The target is a phage protein from Bacteroidales. Its binding site centres on a loop rich in hydrophobic side chains and the strand that follows it, bordered by neighbouring strands and part of a helix. The binder is a nanobody. Every structure and outcome here comes from computation, with no binding measurements behind it.

Target sequence: MSTIIRKQVNAFNWIEVNDFSKIINRKKYDTATAELLLWEYIDTEKSEIAEWGYHKAVFLFQKKNGEFFSYMVGFDSLHIDNFLLITRHQLTPLSENETKDFVEKYGDGEDYEKIFGEVEE

Starting nanobody: QVQLQESGGGLVQAGGSLRLSCAASAAITDFYIVGWYRQAPGKERAAAAAASSVGYSKAADSVKGRFTISRDNAKNTVYLQMNSLKPEDTAVYYCAARLDDDPEVIYWGQGTQVTVSS

Here is the predicted structure of the unmutated complex.
């Protein structure tokens, strides 16, 4: 079993997110064969905590054919320690505009220009 | 109100196996998170293993590869399979859960003693 990431995310816990694949509209999206372009571990926005738990890991992938997709993972616990569990995950094919939005939200300017080319100041 | 009742604890020799059961008064498909915690003498209660409603599970590093959490939705029961038991696994084991509908409330069982002799 291959993993996307294993990382210590706070004083108490490591996260481990394994590779995942899904068929959507008869196309395969597979984190193990796609290129990881960026990822972040973040606190979930207050309005989303009920759906995603308190913490999220977000990943942007590009398939070999150039198509983009995200993989988003929500984490929560029993609140008596920080023993984090994946409580939600979602793989989503992205349009070019949705990918630009993703990178603007979760990446920096260097990430954006590496993927889409230089933009005007 | 959800009630959780543990069973299956007892005395076992090192290297042996036990399966703990946690019977729930509500359908366990409603459980957002269900898990097993343990408290050894003189130590704080700590997670042993837990599973989410989306099918992910995790075991603490100290028991990884030896303990497996599972569920039987038809029986409203959560299991902890404990293999290759060691004396340091001696503890009171508790079942705990959070529900989808009331995620701020944690339901606890009363605990079952597991004693592993050398």
């Amino acid at each position: 079993m291959s993993t996307i990431i294993r990382k210590q995310v706070n004083a108490f816990n490591w996260i481990e997110v394994n590779d995942f694949s899904k068929i959507i509209n008869r196309k395969k999206y597979d984190t193990a064969t796609a290129e990881l372009l960026l990822w972040e571990y973040i606190d979930t926005e207050k309005s989303e905590i009920a759906e995603w738990g308190y913490h999220k890991a977000v990943f942007l992938f590009q398939k070999k054919n150039g198509e983009f997709f995200s993989y988003m993972v929500g984490f929560d616990s029993l609140h008596i320690d920080n023993f984090l569990l994946i409580t939600r995950h979602q793989l989503t094919p992205l349009s070019e505009n949705e990918t630009k939005d993703f990178v603007e939200k979760y990446g920096d300017g260097e990430d954006y220009e590496k993927i889409f080319g230089e933009v005007e100041e | 109100q959800v009630q959780l009742q543990e069973s299956g604890g007892g005395l076992v020799q090192a290297g042996g196996s036990l399966r703990l059961s946690c019977a729930a008064s509500a359908a366990i498909t409603d459980f957002y998170i269900v898990g097993w915690y343990r408290q050894a003498p003189g130590k704080e209660r700590a997670a042993a293993a837990a599973a989410s409603s989306v099918g992910y599970s995790k075991a603490a590093d100290s028991v990884k590869g030896r303990f497996t959490i599972s569920r039987d939705n038809a029986k409203n029961t959560v299991y902890l399979q404990m293999n290759s038991l060691k004396p340091e696994d001696t503890a009171v084991y508790y079942c705990a859960a959070r529900l989808d509908d009331d995620p701020e409330v944690i339901y606890w069982g009363q605990g079952t003693q597991v004693t592993v002799s050398s």

Residues are numbered sequentially along each chain, without an antibody scheme, and all changes are in the binder. At the start, the binding loop CDR1 lies against target D76 to L78 and T87, CDR2 follows the target from F83 to H89, and CDR3 meets target D76 to L78.

What does I33→F + S52→D do to the starting design?

Prediction: The pair is strongly disfavored by the calculation. Binder I33 rests against target D76, S77, L78 and T87, while binder S52 hydrogen-bonds to the backbone of target I86. The variant cannot be placed reliably on the target. Extra bulk or a carboxylate beside the target backbone could be responsible, and the starting design remains the running best.

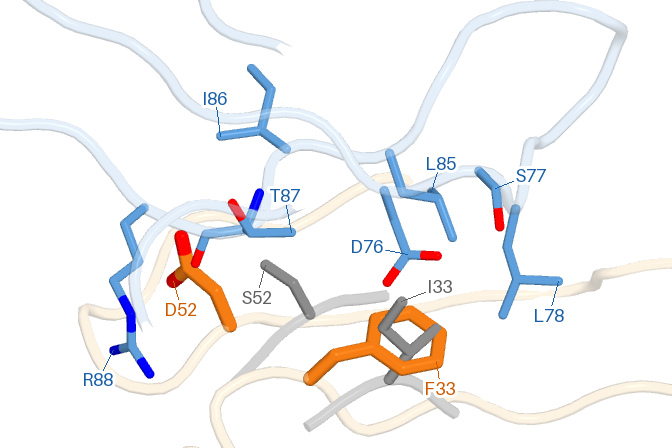
I33→F + S52→D near target D76, L78, I86 and T87, with old side chains in gray, new ones in orange and target residues in blue. Each close-up shows one of several predicted models, with close polar atoms joined by dashes; the text counts only contacts that most of the models share.

How does G35→S fare?

Prediction: Computed binding is about the same, and the change is not kept. Glycine only grazes target L78, and serine finds no lasting partner. The binder shifts, bringing its V54 against target H89 with no net benefit.

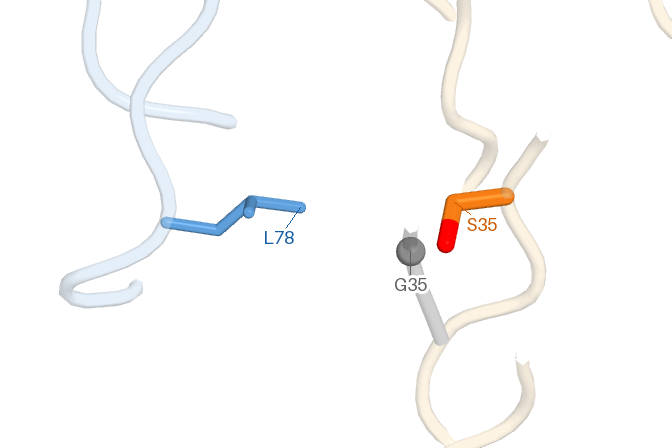
G35→S beside target L78.

What happens when K58→L replaces a charged CDR2 side chain with a hydrophobic one?

Prediction: The change is predicted to strengthen binding, and this variant becomes the running best. Lysine hydrogen-bonds to the backbone of target W14 and leans on target F83. Leucine gives up that bond but nestles among target I80, F83, L84 and L85, and the binder resettles so that its S52 also meets target L85. Covering this greasy patch is probably worth more than the lost hydrogen bond.

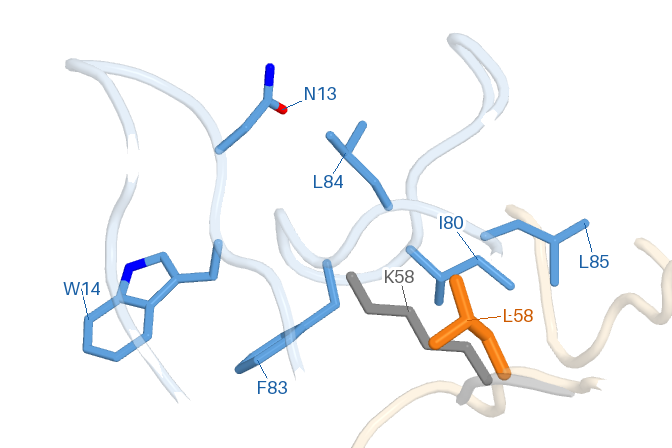
K58→L with target W14, I80, F83, L84 and L85.

What follows from A50→W + S52→R + A59→H, all in CDR2?

Prediction: Binding is predicted to weaken greatly, so the variant is dropped. The two binder alanines sit lightly against the target's hydrophobic loop, and binder S52 lies close enough to bond to the target backbone. With all three enlarged, no dependable binding arrangement emerges. Crowding is a plausible cause, though no single change can be blamed.

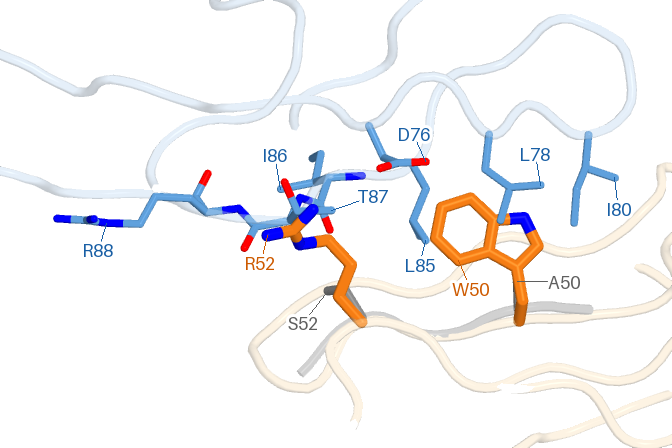
A50→W + S52→R, overlaid on the earlier design's pose, near target L78, I80, L85 and T87.

How does the interface respond to R98→H + D101→S in CDR3?

Prediction: The calculation favors the pair, and both changes are carried forward. Binder R98 had a salt bridge to target D76, whereas histidine just brushes target L78. Binder D101 touched target I49 and made a backbone hydrogen bond to target Y54, whereas serine has no stable contact. These losses do not explain the gain, which may arise elsewhere: binder Y56 leaves target H89 to lie against target N18 and bond to its backbone, while binder V54 takes up contact with target H89.

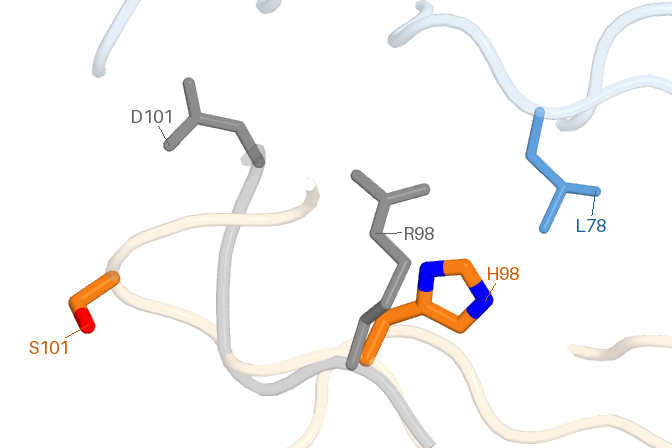
R98→H + D101→S with target L78, the old binder superimposed on the new pose.

What if L58→G removes a side chain altogether?

Prediction: This is predicted to weaken binding sharply, and leucine stays. Glycine keeps only faint contact with target I80 and L85, where leucine engaged both along with F83 and L84. As a lone change, it is good evidence that filling this patch matters in the model.

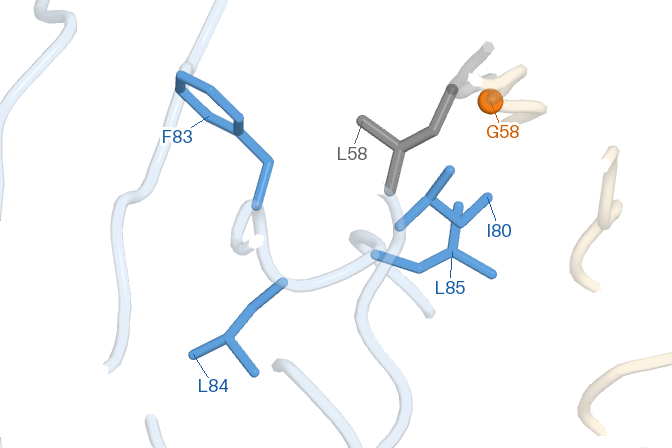
L58→G facing target I80, F83, L84 and L85.

Where does Y32→S + I33→A + D100→E lead?

Prediction: Together these are predicted to strengthen binding, giving a new running best. Binder S32 keeps the tyrosine's hydrogen bond to target D76 and its contact with T87, but no longer reaches R88. Binder A33 only skims target L78, L85 and T87, which isoleucine pressed against. Binder E100 gains a backbone hydrogen bond to target R88, where aspartate had no steady partner. Binder A50 also settles on target L78, and binder P103 on target I49. A slimmer CDR1 may let the other loops seat better, but the credit belongs to the set.

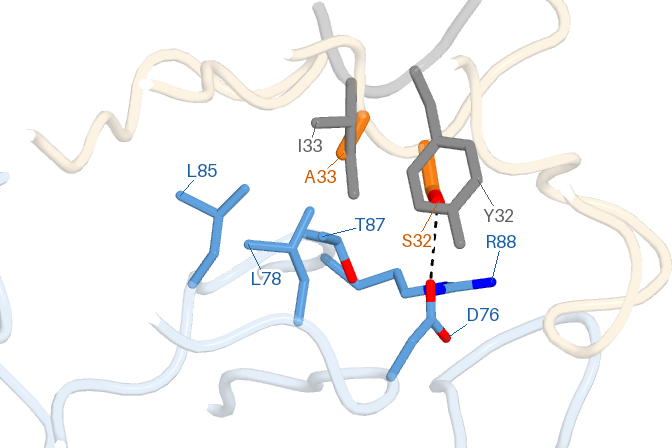
Y32→S + I33→A near target D76, L78, L85, T87 and R88.

What is the effect of S53→P + Y56→F?

Prediction: The pair is disfavored and left behind. Binder Y56 lies against target V17, N18 and I86, with hydrogen bonds to target Y71 and the N18 backbone. Phenylalanine, lacking the hydroxyl, makes neither bond and sits against target I86 and H89. Proline loses the serine's slight touch on target T87 and may also constrain CDR2, so either change could contribute.

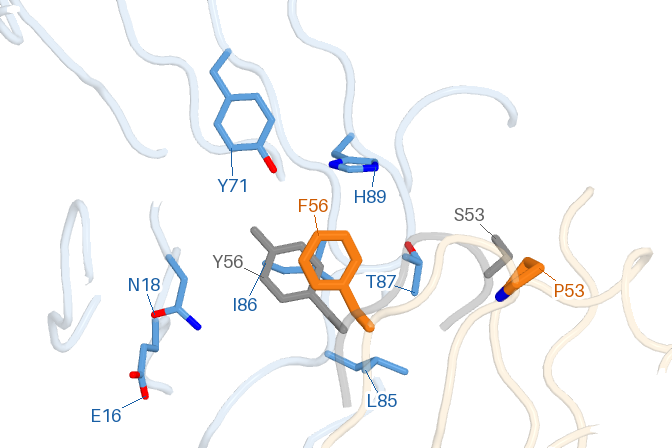
S53→P + Y56→F with target N18, Y71, I86, T87 and H89.

How does Y56→E + L58→Y + E100→F compare with the running best?

Prediction: It is heavily disfavored by the calculation. Glutamate at binder position 56 hardly reaches target N18 and loses both hydrogen bonds. Binder Y58 contacts target I80 and L85 but misses F83 and L84, and binder F100 rests on target R88 without the backbone bond. All three positions give something up, and none of the changes is kept.

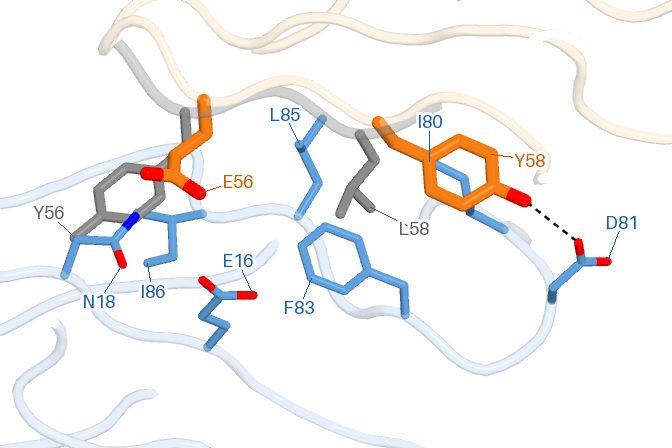
Y56→E + L58→Y near target N18, I80, F83, L85 and I86.

What comes of restoring two original residues with L58→K + S101→D?

Prediction: Modelled binding weakens greatly, and the running best stands. Lysine reaches target I80 and F83 but not L84 or L85, and binder Y56 loses its hold on target V17 and N18. Binder position 101 only grazes target A50 with either residue. Returning a charge to the hydrophobic patch seems the likelier cause, in line with the earlier single change at 58.

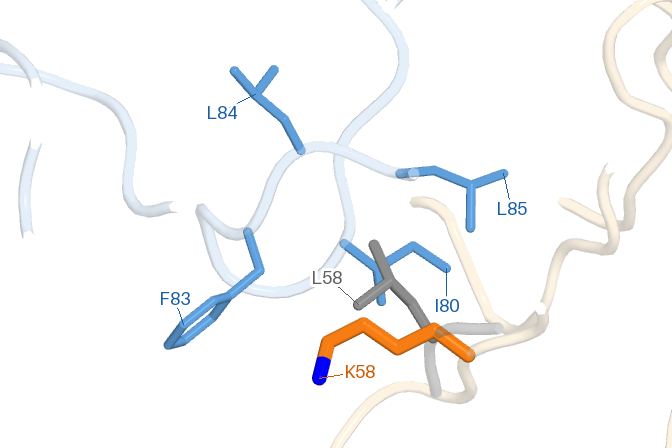
L58→K among target I80, F83, L84 and L85.

Does A33→Y + L58→M suit this surface?

Prediction: The calculation disfavors it by a wide margin. Tyrosine makes fuller contact than alanine, meeting target D76, L78 and L85. However, methionine loses target I80 while keeping F83, L84 and L85, binder A50 comes off target L78, and binder P103 comes off target D76. Added contact at one spot may cost the fit at others, and the variant is set aside.

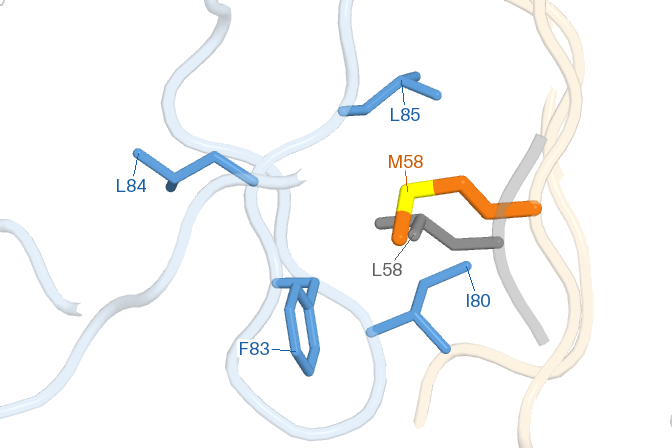
L58→M alongside target I80, F83, L84 and L85.

What about S32→T + A51→R + V54→R?

Prediction: The trio is predicted to weaken binding severely and is discarded. In the running best, binder S32 bonds to target D76, binder A51 is just within reach of target L85, and binder V54 lies across target T87, R88 and H89. The variant yields no trustworthy complex. Arginine near target R88 could bring both repulsion and crowding, but that remains an inference.

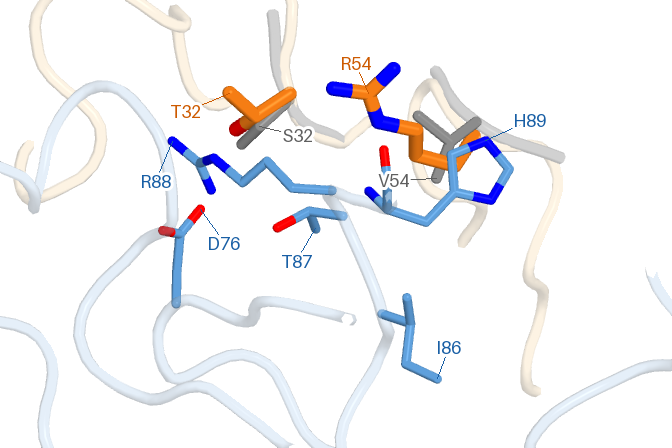
S32→T + V54→R, placed on the earlier design's pose, with target D76, T87, R88 and H89.

How does Y56→L perform on its own?

Prediction: It is strongly disfavored, so tyrosine is retained. Leucine touches target I86 and H89, abandoning V17 and N18 and the hydrogen bonds to N18 and Y71. Binder P103 also loses target I49. Hydrophobic character alone appears insufficient here, where tyrosine supplies both a ring and a polar tip.

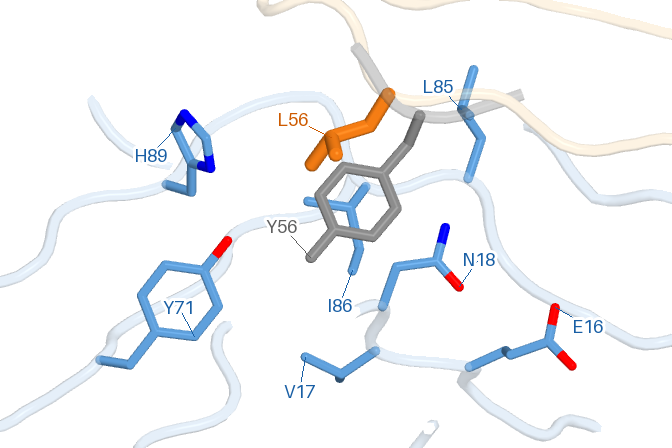
Y56→L with target V17, N18, Y71, I86 and H89.

What does the calculation make of Y56→F + L58→V + S101→Y?

Prediction: A large loss of binding is expected, and nothing is carried forward. Binder F56 again lacks the tyrosine's hydrogen bonds. Binder V58 keeps target I80, F83 and L85 but loses L84, probably because it is shorter than leucine, and binder Y101 finds no consistent contact. Even conservative changes can be costly in combination.

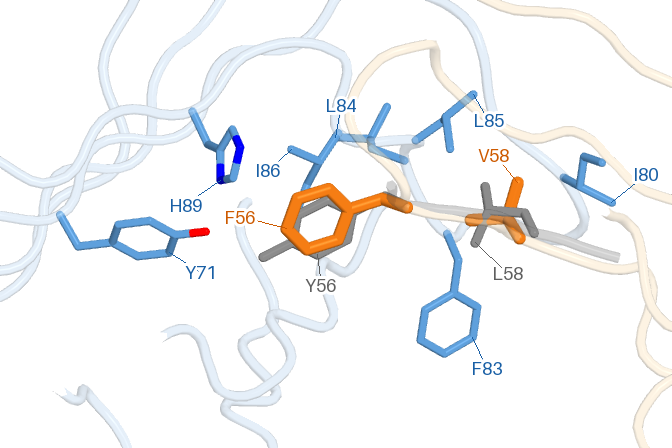
Y56→F + L58→V near target Y71, I80, F83, L84, L85 and I86.

What difference does one extra carbon make in V54→L?

Prediction: Leucine is predicted to weaken binding, and valine stays. Both side chains lie against target T87, R88 and H89, so the contacts do not account for the difference.

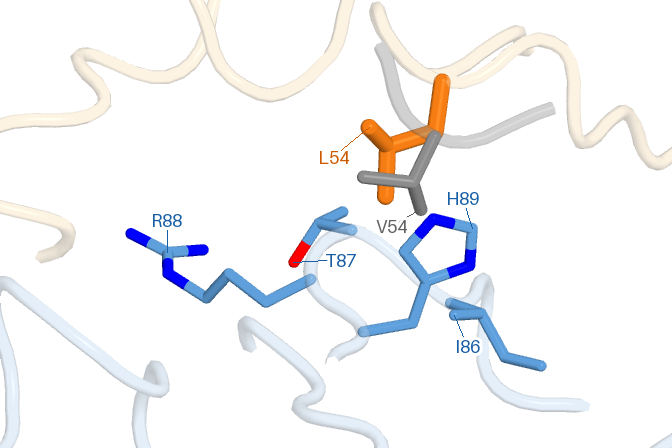
V54→L beside target T87, R88 and H89.

How does CDR2 take to A50→N + S52→T + V54→D?

Prediction: This set is greatly disfavored and is not adopted. It puts polar groups where binder A50 met target L78 and binder V54 met the target strand, and it adds a methyl group where binder S52 bonded to the backbone of target I86. Any of these might disturb the fit, but there is no reliable model of the complex to show which.

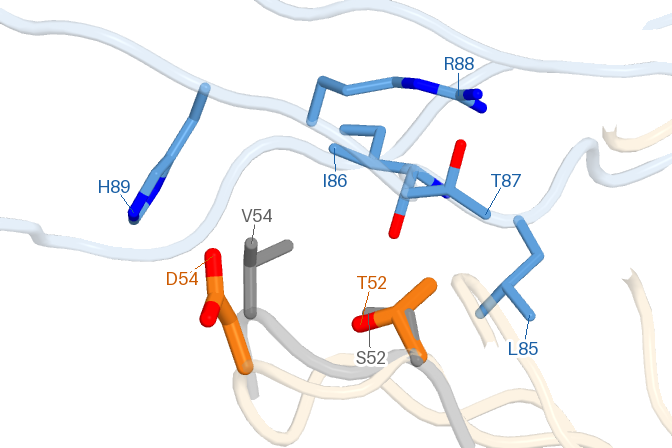
S52→T + V54→D, superimposed on the earlier design's pose, along target L85 to H89.

And what results from A50→M + S52→Y + E100→M?

Prediction: Binding is predicted to weaken drastically, leaving the running best in place. Large side chains replace binder A50, next to target L78, and binder S52, next to target L85 to T87. Whether binder position 100 keeps its backbone bond to target R88 is unknown, since the variant's placement is uncertain. Too much bulk in CDR2 is a reasonable suspicion.

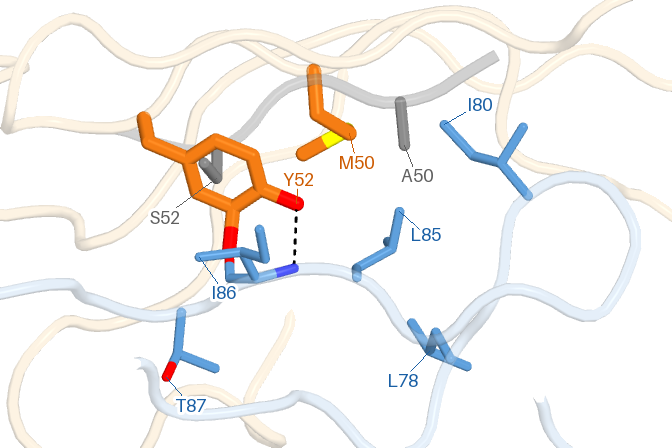
A50→M + S52→Y near target L78, I80, L85, I86 and T87.

The best design overall carries Y32→S + I33→A + K58→L + R98→H + D100→E + D101→S. The calculation strongly favors it over the start and models its interface with confidence.

Final nanobody: QVQLQESGGGLVQAGGSLRLSCAASAAITDFSAVGWYRQAPGKERAAAAAASSVGYSLAADSVKGRFTISRDNAKNTVYLQMNSLKPEDTAVYYCAAHLESDPEVIYWGQGTQVTVSS

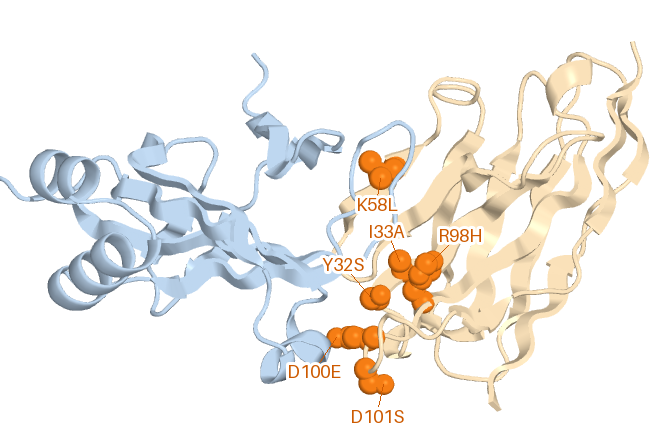
The final complex, with the target in pale blue, the binder in pale orange and side chains that differ from the start as orange spheres.

Against this target, the predictions favor an interface carried mainly by CDR2, with the clearest evidence at binder positions 58, 56 and 54. Leucine at 58 covers target I80, F83, L84 and L85, and no alternative tried reaches all four. Tyrosine at 56 combines ring packing with hydrogen bonds to target N18 and Y71. Valine at 54 suits target T87 to H89 better than leucine does.

Around these anchors, the predictions favor small binder residues: alanine at 50 against target L78, serine at 52 bonding to the backbone of target I86, serine at 32 bonding to target D76, and alanine at 33. Binder H98, E100 and S101 complete the favored design. All of these preferences are less certain, because they come from grouped changes. The predictions argue against shortening or charging binder position 58, removing the hydroxyl-bearing ring at 56, and loading positions 50 to 54 with bulk or charge.